Side-chain swaps in a nanobody against a YdhG-like protein

The target is a YdhG-like domain-containing protein from Pseudomonadota, possibly a single domain of it. Its site combines a helix with a neighbouring strand and loops.

Target sequence: MTTPDSYMDGLKHPEKPLIEALCGVVRALDPQVVEIVKWNAPSFVYDGKDFATLHLRAKRGIGLILHTGVKAKDHSGFAPIDDPQGLLKWLAADRAMISFDSLETLKAGEAVLTAILRQWLTRL

Starting nanobody (VHH): QLQLVESGGGLVQAGGSLRLSCTASGSTYAMGWFRQGPGKEREFVAVIIVKTGATYYVDSVKGRFTISRDNAKNTLYLQMNSLKSEDTAVYYCAANKKPFESYDYWGKGTRVTVSS

This is the structural model for those sequences.
């Protein structure tokens, strides 16, 4: 029953404007990106593959977890991401997090963020 | 320790212009301007990403204010044109050292008064 719109309407989070802005950036990556509610957070699917999920329980700000869903099978084949500004905090070979706690710097840095996220889509 | 020192505030007539400066004592990722008007909460004005030059502005100042930086002088500017009485505020320089993080470094502010 929970849709992205109903989830957001009911969300009581101090960083709600930041959450909405980040979701907007992810939705705009490609017409095939679909937003859903999964793992009790906004989550995103591309070509039937889960690839991004918001992390809403950070002590400060929010996070975006980049992943390959539950079906990551090939540990050797995840191509490197060109990340010259060090946005990614790698948690595993195919799992990373980007942290955000400022709406204004997200808005200013959308191009840098989009470049990373589009690379991630090509590795799915 | 990164320190930020603002200057350039003053009294200016509505429709006038003013240029604020902020000198930083060290490297930064993003630098920005905030303001706090009388009896109001502090609000975002503008930000620049130092490495890329990318900018973002609050809607109420778009087309009137320009944020810029002189890398040789390690100095942030805010050019304020077509000033309005609602622009009256203490203006604060702010900075961070990492992408997408909040501002951990703040100046003490410079006062701008716009008279009608």
């Amino acid at each position: 029953m929970t849709t992205p719109d109903s989830y957001m309407d009911g969300l009581k989070h101090p960083e709600k404007p930041l959450i909405e802005a980040l979701c907007g950036v992810v939705r705009a990556l490609d017409p095939q990106v679909v937003e859903i509610v999964k793992w009790n957070a906004p989550s995103f699917v591309y070509d039937g593959k889960d690839f991004a999920t918001l992390h809403l329980r950070a002590k400060r700000g929010i996070g975006l977890i980049l992943h390959t869903g539950v079906k990551a099978k090939d540990h050797s084949g995840f191509a490197p991401i060109d990340d010259p500004q060090g946005l990614l905090k790698w948690l595993a070979a195919d799992r990373a997090m980007i942290s955000f706690d400022s709406l204004e710097t997200l808005k200013a840095g959308e191009a840098v963020l989009t470049a990373i996220l589009r690379q991630w889509l090509t590795r799915l | 320790q990164l320190q930020l020192v603002e200057s350039g505030g003053g009294l200016v007539q509505a429709g006038g212009s003013l240029r604020l400066s902020c000198t930083a004592s060290g490297s930064t990722y993003a630098m920005g301007w905030f303001r706090q008007g009388p009896g109001k909460e502090r609000e975002f004005v503008a930000v620049i990403i130092v490495k890329t030059g990318a900018t973002y502005y609050v809607d109420s100042v778009k087309g009137r204010f320009t944020i810029s930086r002189d890398n040789a002088k390690n100095t942030l500017y805010l050019q304020m044109n077509s000033l309005k009485s609602e622009d009256t505020a203490v203006y604060y320089c702010a900075a961070n050292k990492k992408p997408f993080e909040s501002y951990d470094y703040w100046g003490k502010g410079t006062r701008v008064t716009v008279s009608s």

On the target, the helical part of the site spans Leu103 to Leu113, the strand spans Ile98 to Phe100, and loops supply Arg60, Gln85, Leu87, Asp101 and Ser102. Numbering is sequential along each chain and follows no antibody scheme. All structures and binding outcomes here are computed, with nothing measured.

Each round makes one or more swaps in the binder and compares the variant with the reference, the best design so far.

Round 1. How does Phe100→Tyr fare against the starting design? Result: It ranks lower and is dropped. Binder Phe100 nestles among target Leu87, Ile98, Phe100, Thr105, Leu106 and Gly109, while the tyrosine variant cannot be placed reliably. This largely hydrophobic pocket probably offers an added hydroxyl no good partner.

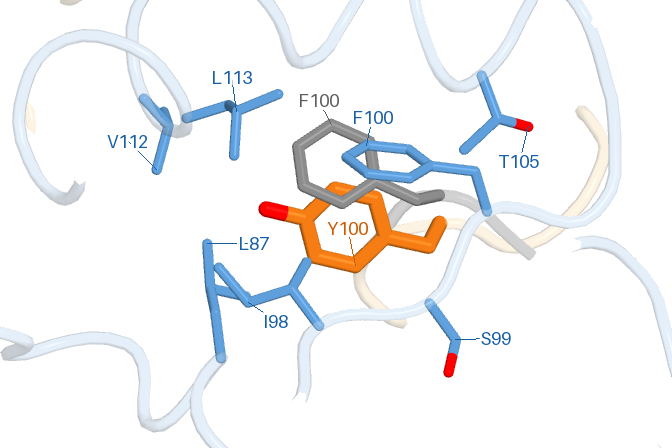
Binder Phe100→Tyr, with the old side chain gray, the new one orange, and target residues including Leu87, Ile98 and Phe100 blue. Each close-up shows one of several predicted models, with close polar atoms joined by dashes; a bond that most other predictions lack is treated as absent in the text.

Round 2. What follows from Tyr103→Phe? Result: The variant scores far above the reference and replaces it. Both rings rest against target Thr105, so the contacts do not explain the gain. Removing the hydroxyl may spare the cost of drawing a polar group out of water.

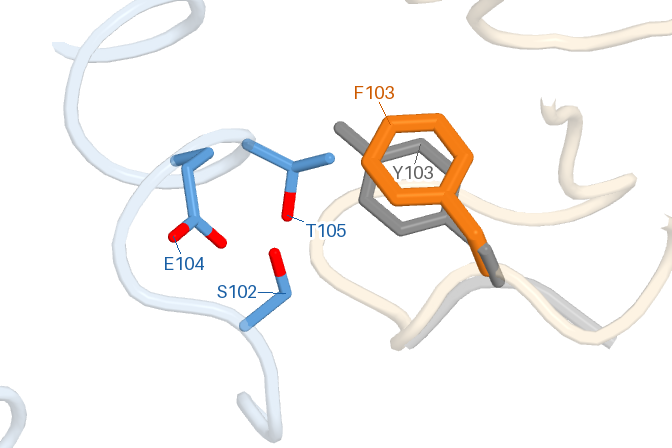
Binder Tyr103→Phe beside target Ser102, Glu104 and Thr105.

Round 3. How do Glu101→Ser and Ser102→Pro do together? Result: The pair ranks lower, and neither is kept. Binder residue 101 only grazes the target in either form. Proline, lacking both a hydroxyl and a backbone NH, trades serine's hydrogen bonds to target Asp101 for packing, and binder Phe100 loses a backbone hydrogen bond to target Thr105. This round cannot separate the two swaps.

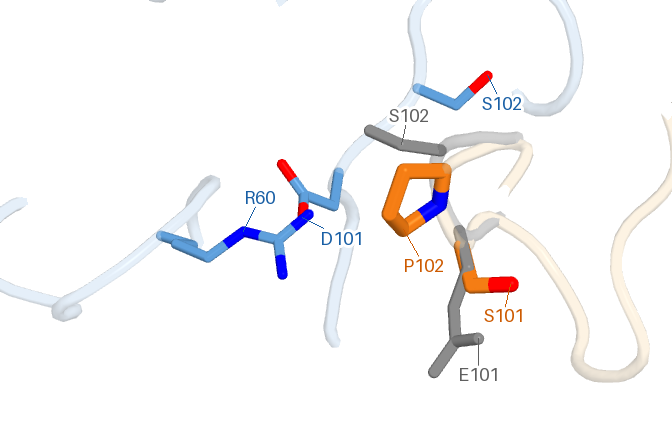
Binder Ser102→Pro and Glu101→Ser near target Arg60, Asp101 and Ser102.

Round 4. What happens with Ile49→Met plus Phe100→Val? Result: The design falls far below the reference. Binder Ile49 touches target Ala108 and binder Phe100 fills the pocket beforehand, but the variant has no dependable placement. Valine may be too short for the pocket, although methionine could share the blame.

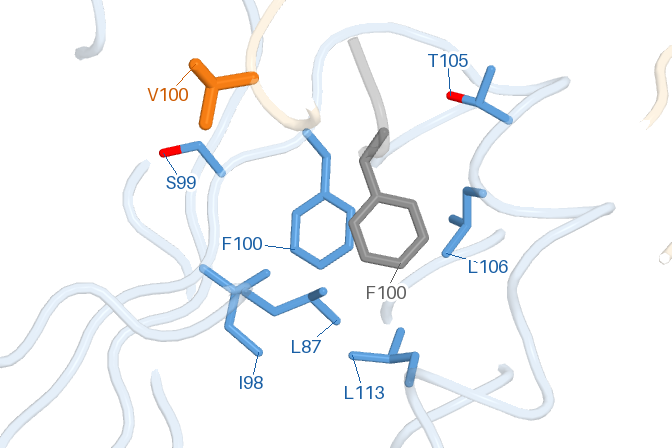
Binder Phe100→Val, overlaid on the earlier pose, among target Leu87, Ile98, Phe100 and Leu106.

Round 5. With Phe103 now in the binder, where does Phe100→Tyr land? Result: It ranks far lower. Again, no trustworthy arrangement replaces phenylalanine's fit against target Leu87, Ile98 and Leu106. The same direction in two backgrounds suggests that the pocket disfavors the hydroxyl's polarity or extra length.

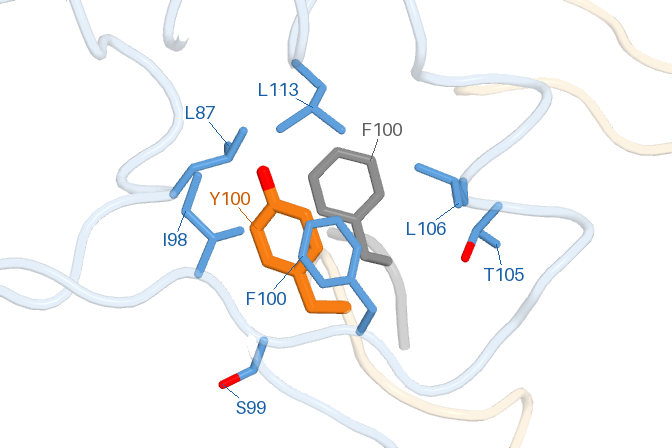
Binder Phe100→Tyr, overlaid on the earlier pose, among target Leu87, Ile98, Phe100 and Leu106.

Round 6. What does Ser102→Asp do? Result: It scores about level with the reference, so serine stays. Aspartate forms a salt bridge with target Arg60 and keeps a backbone hydrogen bond to target Asp101, but brings its negative charge close to that acidic residue. Binder Phe100 also loses its backbone bond to target Thr105. Gains and costs plausibly cancel.

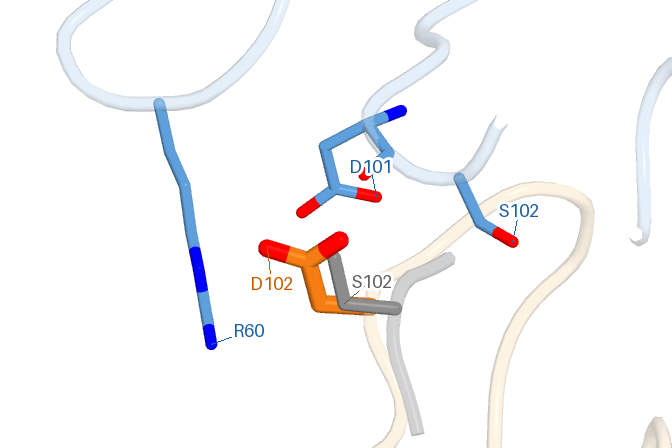
Binder Ser102→Asp with target Arg60, Asp101 and Ser102.

Round 7. How does Tyr29→Leu compare? Result: It scores far below the reference. Tyrosine hydrogen-bonds to target Gln85, which a leucine side chain cannot do, and the variant's position on the target is uncertain. The loss could reflect the missing ring as well as the missing hydroxyl.

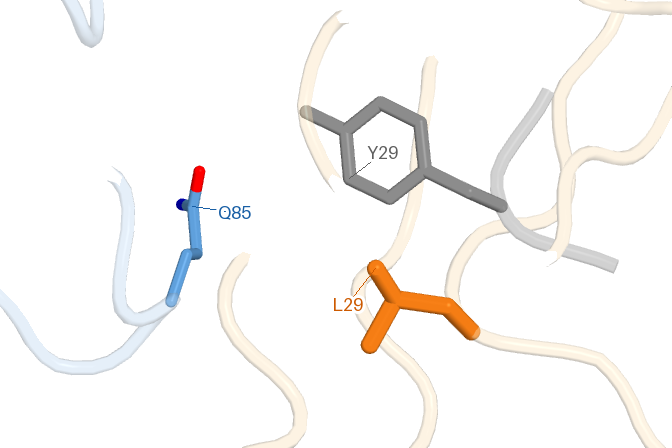
Binder Tyr29→Leu near target Gln85.

Round 8. What is the effect of Ile49→Ala? Result: The variant ranks higher and becomes the reference. Alanine still touches target Ala108. Meanwhile, binder Tyr29 leaves target Gln85 to hydrogen-bond with the Ala108 backbone and lie against Gly109 and Val112. Binder Tyr56 loses contact with target Ala108, and binder Phe100 loses a backbone bond to target Ser102. The smaller side chain may let the helix settle more favorably against the nanobody.

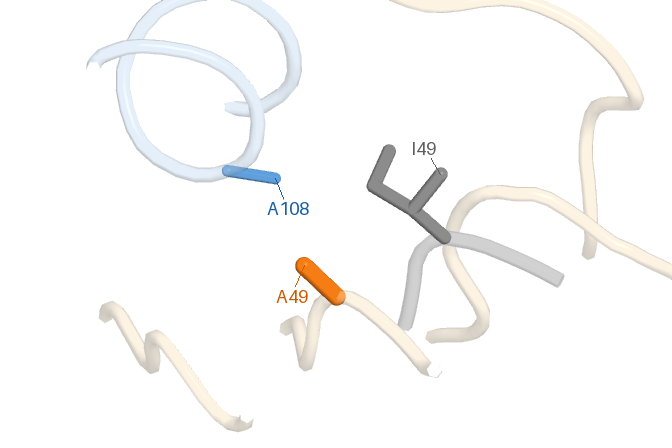
Binder Ile49→Ala facing target Ala108.

Round 9. Where does Ala54→Phe place the design? Result: It ranks far lower, and alanine stays. Alanine only brushes target Lys107 and Ala108, whereas phenylalanine presses on Lys107, and binder Ser102 gains packing against target Asp101. These added contacts do not explain the drop, though a bulky ring may be awkward to accommodate here.

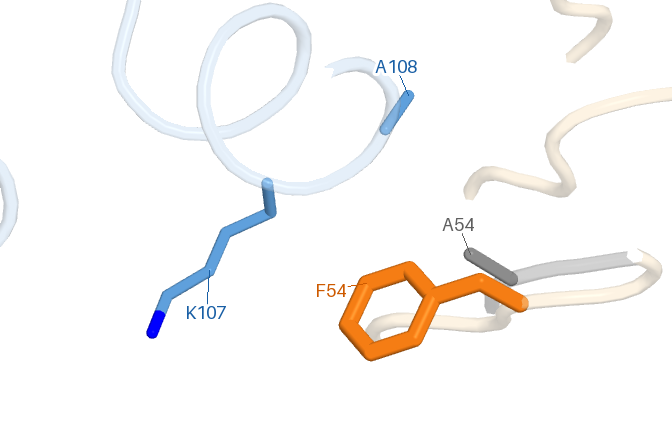
Binder Ala54→Phe beside target Lys107 and Ala108.

Round 10. What comes of pairing Tyr56→Arg with Phe103→Thr? Result: Together they score far below the reference. Binder Tyr56 lies across target Leu103, Glu104 and Lys107, and binder Phe103 covers target Thr105. Without these rings, no reliable complex emerges. Lost packing along the helix is a likely cause, but neither swap is isolated.

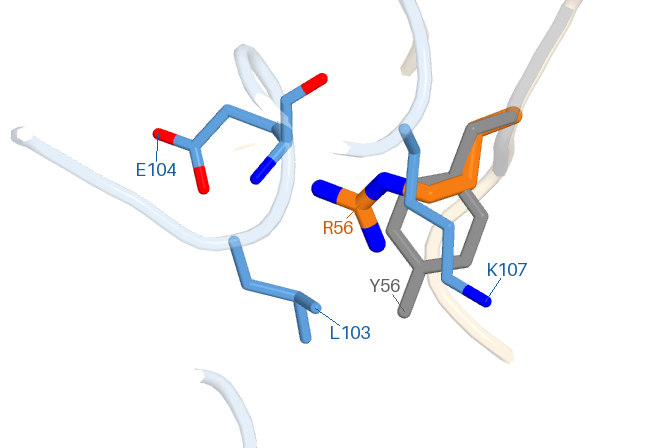
Binder Tyr56→Arg, overlaid on the earlier pose, with target Leu103, Glu104 and Lys107.

Round 11. How does Tyr29→Ile fare? Result: It ranks lower. Isoleucine gives up tyrosine's contacts with target Ala108, Gly109 and Val112 and merely skims Gln85. Binder Tyr56 parts from target Leu103, and binder Pro99 from target Val112. New hydrogen bonds from binder Glu101 and Ser102 apparently cannot make up for the ring's reach.

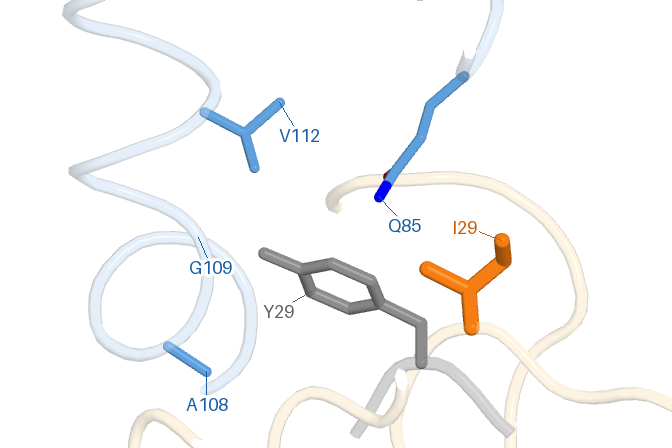
Binder Tyr29→Ile with target Gln85, Ala108, Gly109 and Val112.

Round 12. What do Tyr56→Leu and Ser102→Arg do in combination? Result: The variant lands far below the reference. Leucine keeps contact with target Glu104 and Lys107 but misses Leu103, and binder Val47 loses target Ala108. Arginine retains the backbone bond to target Asp101 while placing a positive charge near target Arg60. Both repulsion and reduced packing may contribute.

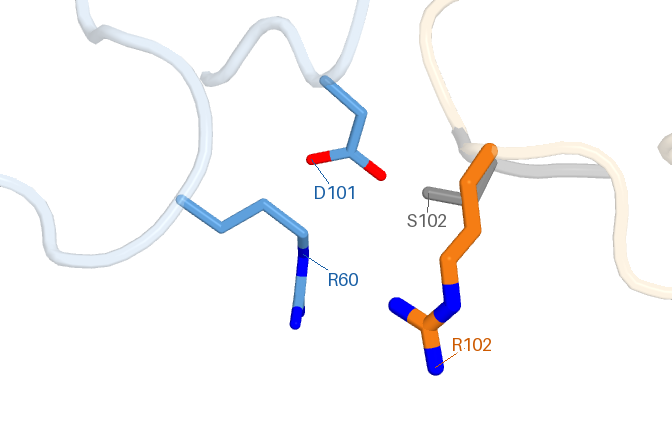
Binder Ser102→Arg near target Arg60 and Asp101.

Round 13. How does Tyr56→His compare? Result: It scores below the reference. Where tyrosine spans target Leu103, Glu104 and Lys107, histidine meets only Lys107. Although binder Ser102 gains packing against target Asp101, the smaller, more polar ring seems to cover too little of the helix.

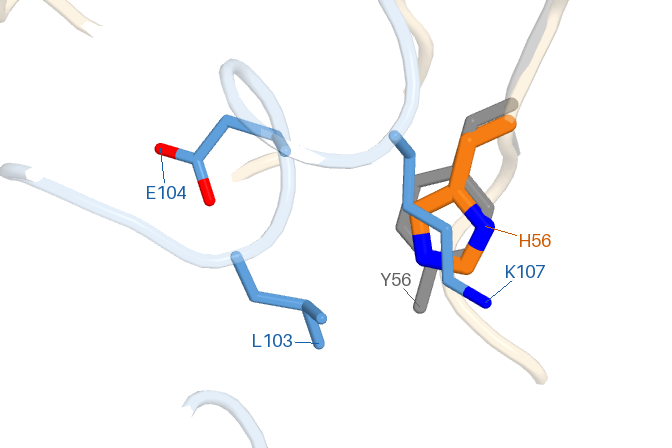
Binder Tyr56→His beside target Leu103, Glu104 and Lys107.

Round 14. What happens when Tyr29→Leu accompanies Tyr56→Asp? Result: The design ranks far lower. The two tyrosines contact different parts of the target helix, around Gly109 and Glu104 respectively, and the variant finds no convincing fit. Losing both rings probably matters, and aspartate might also be repelled by target Glu104.

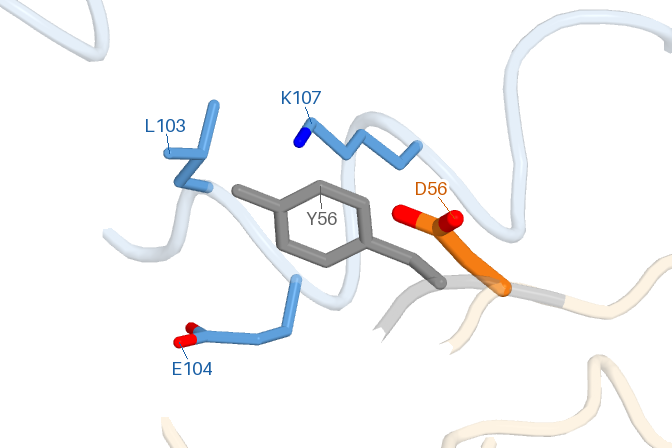
Binder Tyr56→Asp with target Leu103, Glu104 and Lys107.

Round 15. Where do Tyr29→Phe and Glu101→Thr leave the design? Result: It scores above the reference, and both swaps carry forward. Phenylalanine gives up the hydrogen bond to target Ala108 but lies against Ala108, Gly109 and Val112, and binder Phe100 now reaches target Val112 too. Binder residue 101 scarcely meets target Asp101 and Thr105 before or after. The contacts point to better hydrophobic packing, though neither swap can be credited alone.

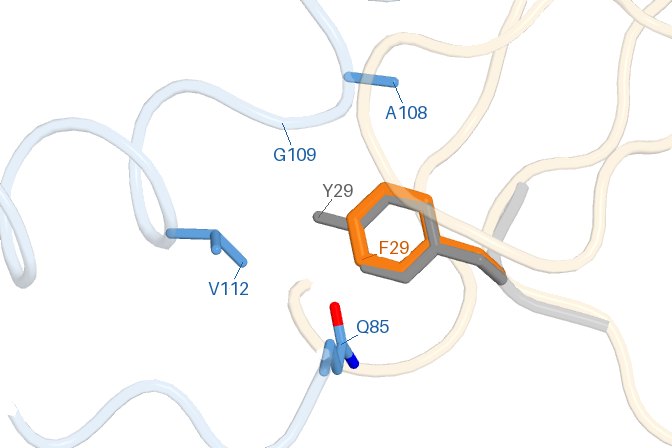
Binder Tyr29→Phe with target Gln85, Ala108, Gly109 and Val112.

Round 16. What does Lys98→Arg change? Result: The ranking is about the same, and lysine is retained. Lysine hardly reaches target Gln85, while arginine hydrogen-bonds to the backbone of Gln85 and Gly86. Binder Ser102 also gains a bond to target Arg60. Such polar contacts may do little more than replace bonds to water.

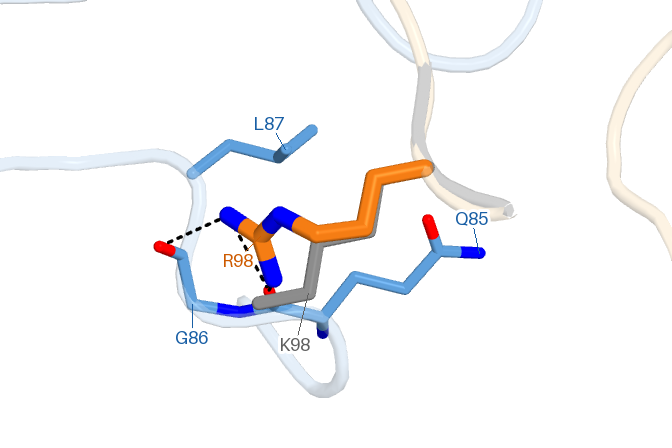
Binder Lys98→Arg near target Gln85, Gly86 and Leu87.

Round 17. How does Ser102→Pro do alone? Result: It roughly ties with the reference, which stays. Serine's hydrogen bonds to target Asp101 give way to packing against Arg60 and Asp101, and binder Phe100 loses its backbone bond to target Thr105 and its contact with Val112. The new packing may compensate. Because the background has changed, this does not show that Glu101→Ser causes the drop in round 3.

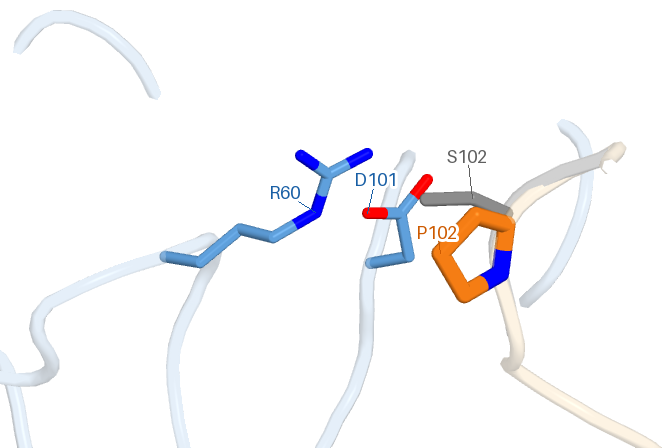
Binder Ser102→Pro beside target Arg60 and Asp101.

Round 18. What follows from Tyr56→Phe? Result: The two designs rank about equally, and tyrosine remains. Either ring lies across target Leu103, Glu104 and Lys107, suggesting that the ring does the work and the hydroxyl adds little.

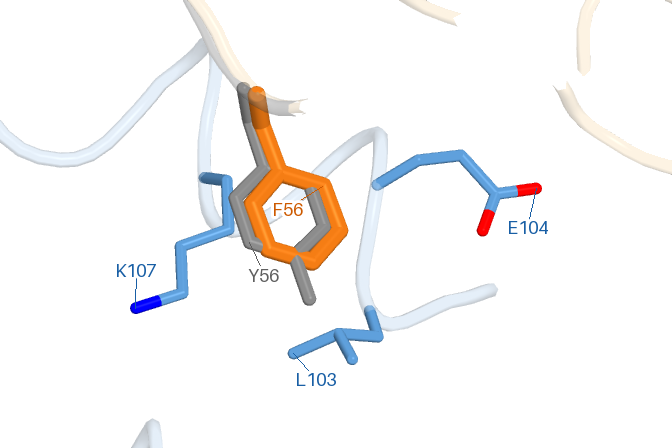
Binder Tyr56→Phe with target Leu103, Glu104 and Lys107.

Round 19. How do Tyr56→His and Ser102→Gly fare together? Result: They rank lower and are set aside. Histidine again touches only target Lys107. Glycine keeps the backbone bond to target Asp101 but loses serine's other contacts there, and binder Phe100 loses target Leu106. Histidine alone ranks lower in round 13, so glycine's share is unclear.

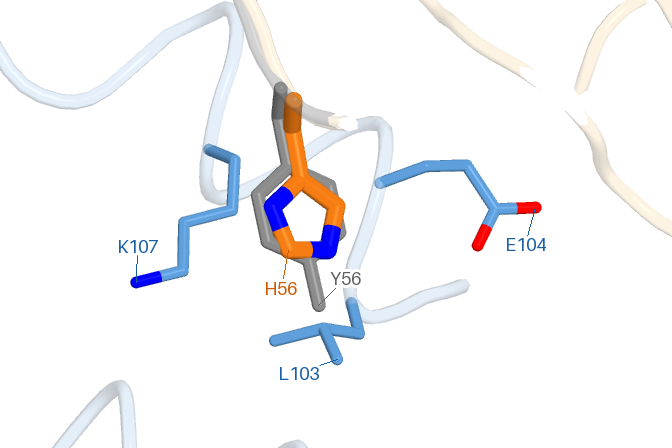
Binder Tyr56→His near target Leu103, Glu104 and Lys107.

The best design overall is the reference from round 15. It carries Tyr29→Phe, Ile49→Ala, Glu101→Thr and Tyr103→Phe, ranks far above the start, and has a confidently predicted interface.

Final sequence: QLQLVESGGGLVQAGGSLRLSCTASGSTFAMGWFRQGPGKEREFVAVIAVKTGATYYVDSVKGRFTISRDNAKNTLYLQMNSLKSEDTAVYYCAANKKPFTSFDYWGKGTRVTVSS

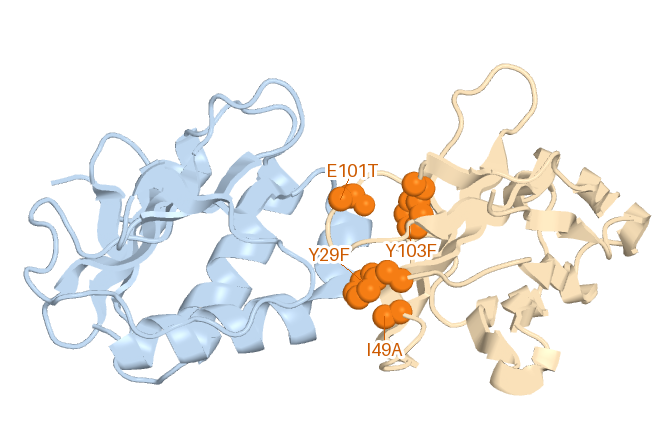
The whole final complex, with the target pale blue, the binder pale orange and side chains that differ from the start as orange spheres.

Against this target, the predictions favor aromatic rings arranged around the helix. Binder position 100 suits phenylalanine, which fills the hydrophobic pocket lined by target Leu87, Ile98, Phe100, Leu106, Val112 and Leu113. Binder position 103 strongly favors phenylalanine over tyrosine against target Thr105. Binder position 29 does best with a ring that reaches target Gly109 and Val112, and binder position 56 accepts tyrosine or phenylalanine across target Leu103, Glu104 and Lys107.

Near target Ala108, the predictions favor small side chains, with alanine outranking isoleucine at binder position 49 and phenylalanine at 54. Binder position 102 is more tolerant: serine, aspartate and proline fare similarly beside target Arg60 and Asp101.

For predicted binding, the binder changes to avoid are a hydroxyl on ring 100 or 103, leucine or isoleucine at 29, histidine at 56 and a bulky ring at 54. Arginine at 102 is also suspect, though it is tested only in a pair. Extra hydrogen bonds or a salt bridge to the target's loops do not by themselves lift the ranking.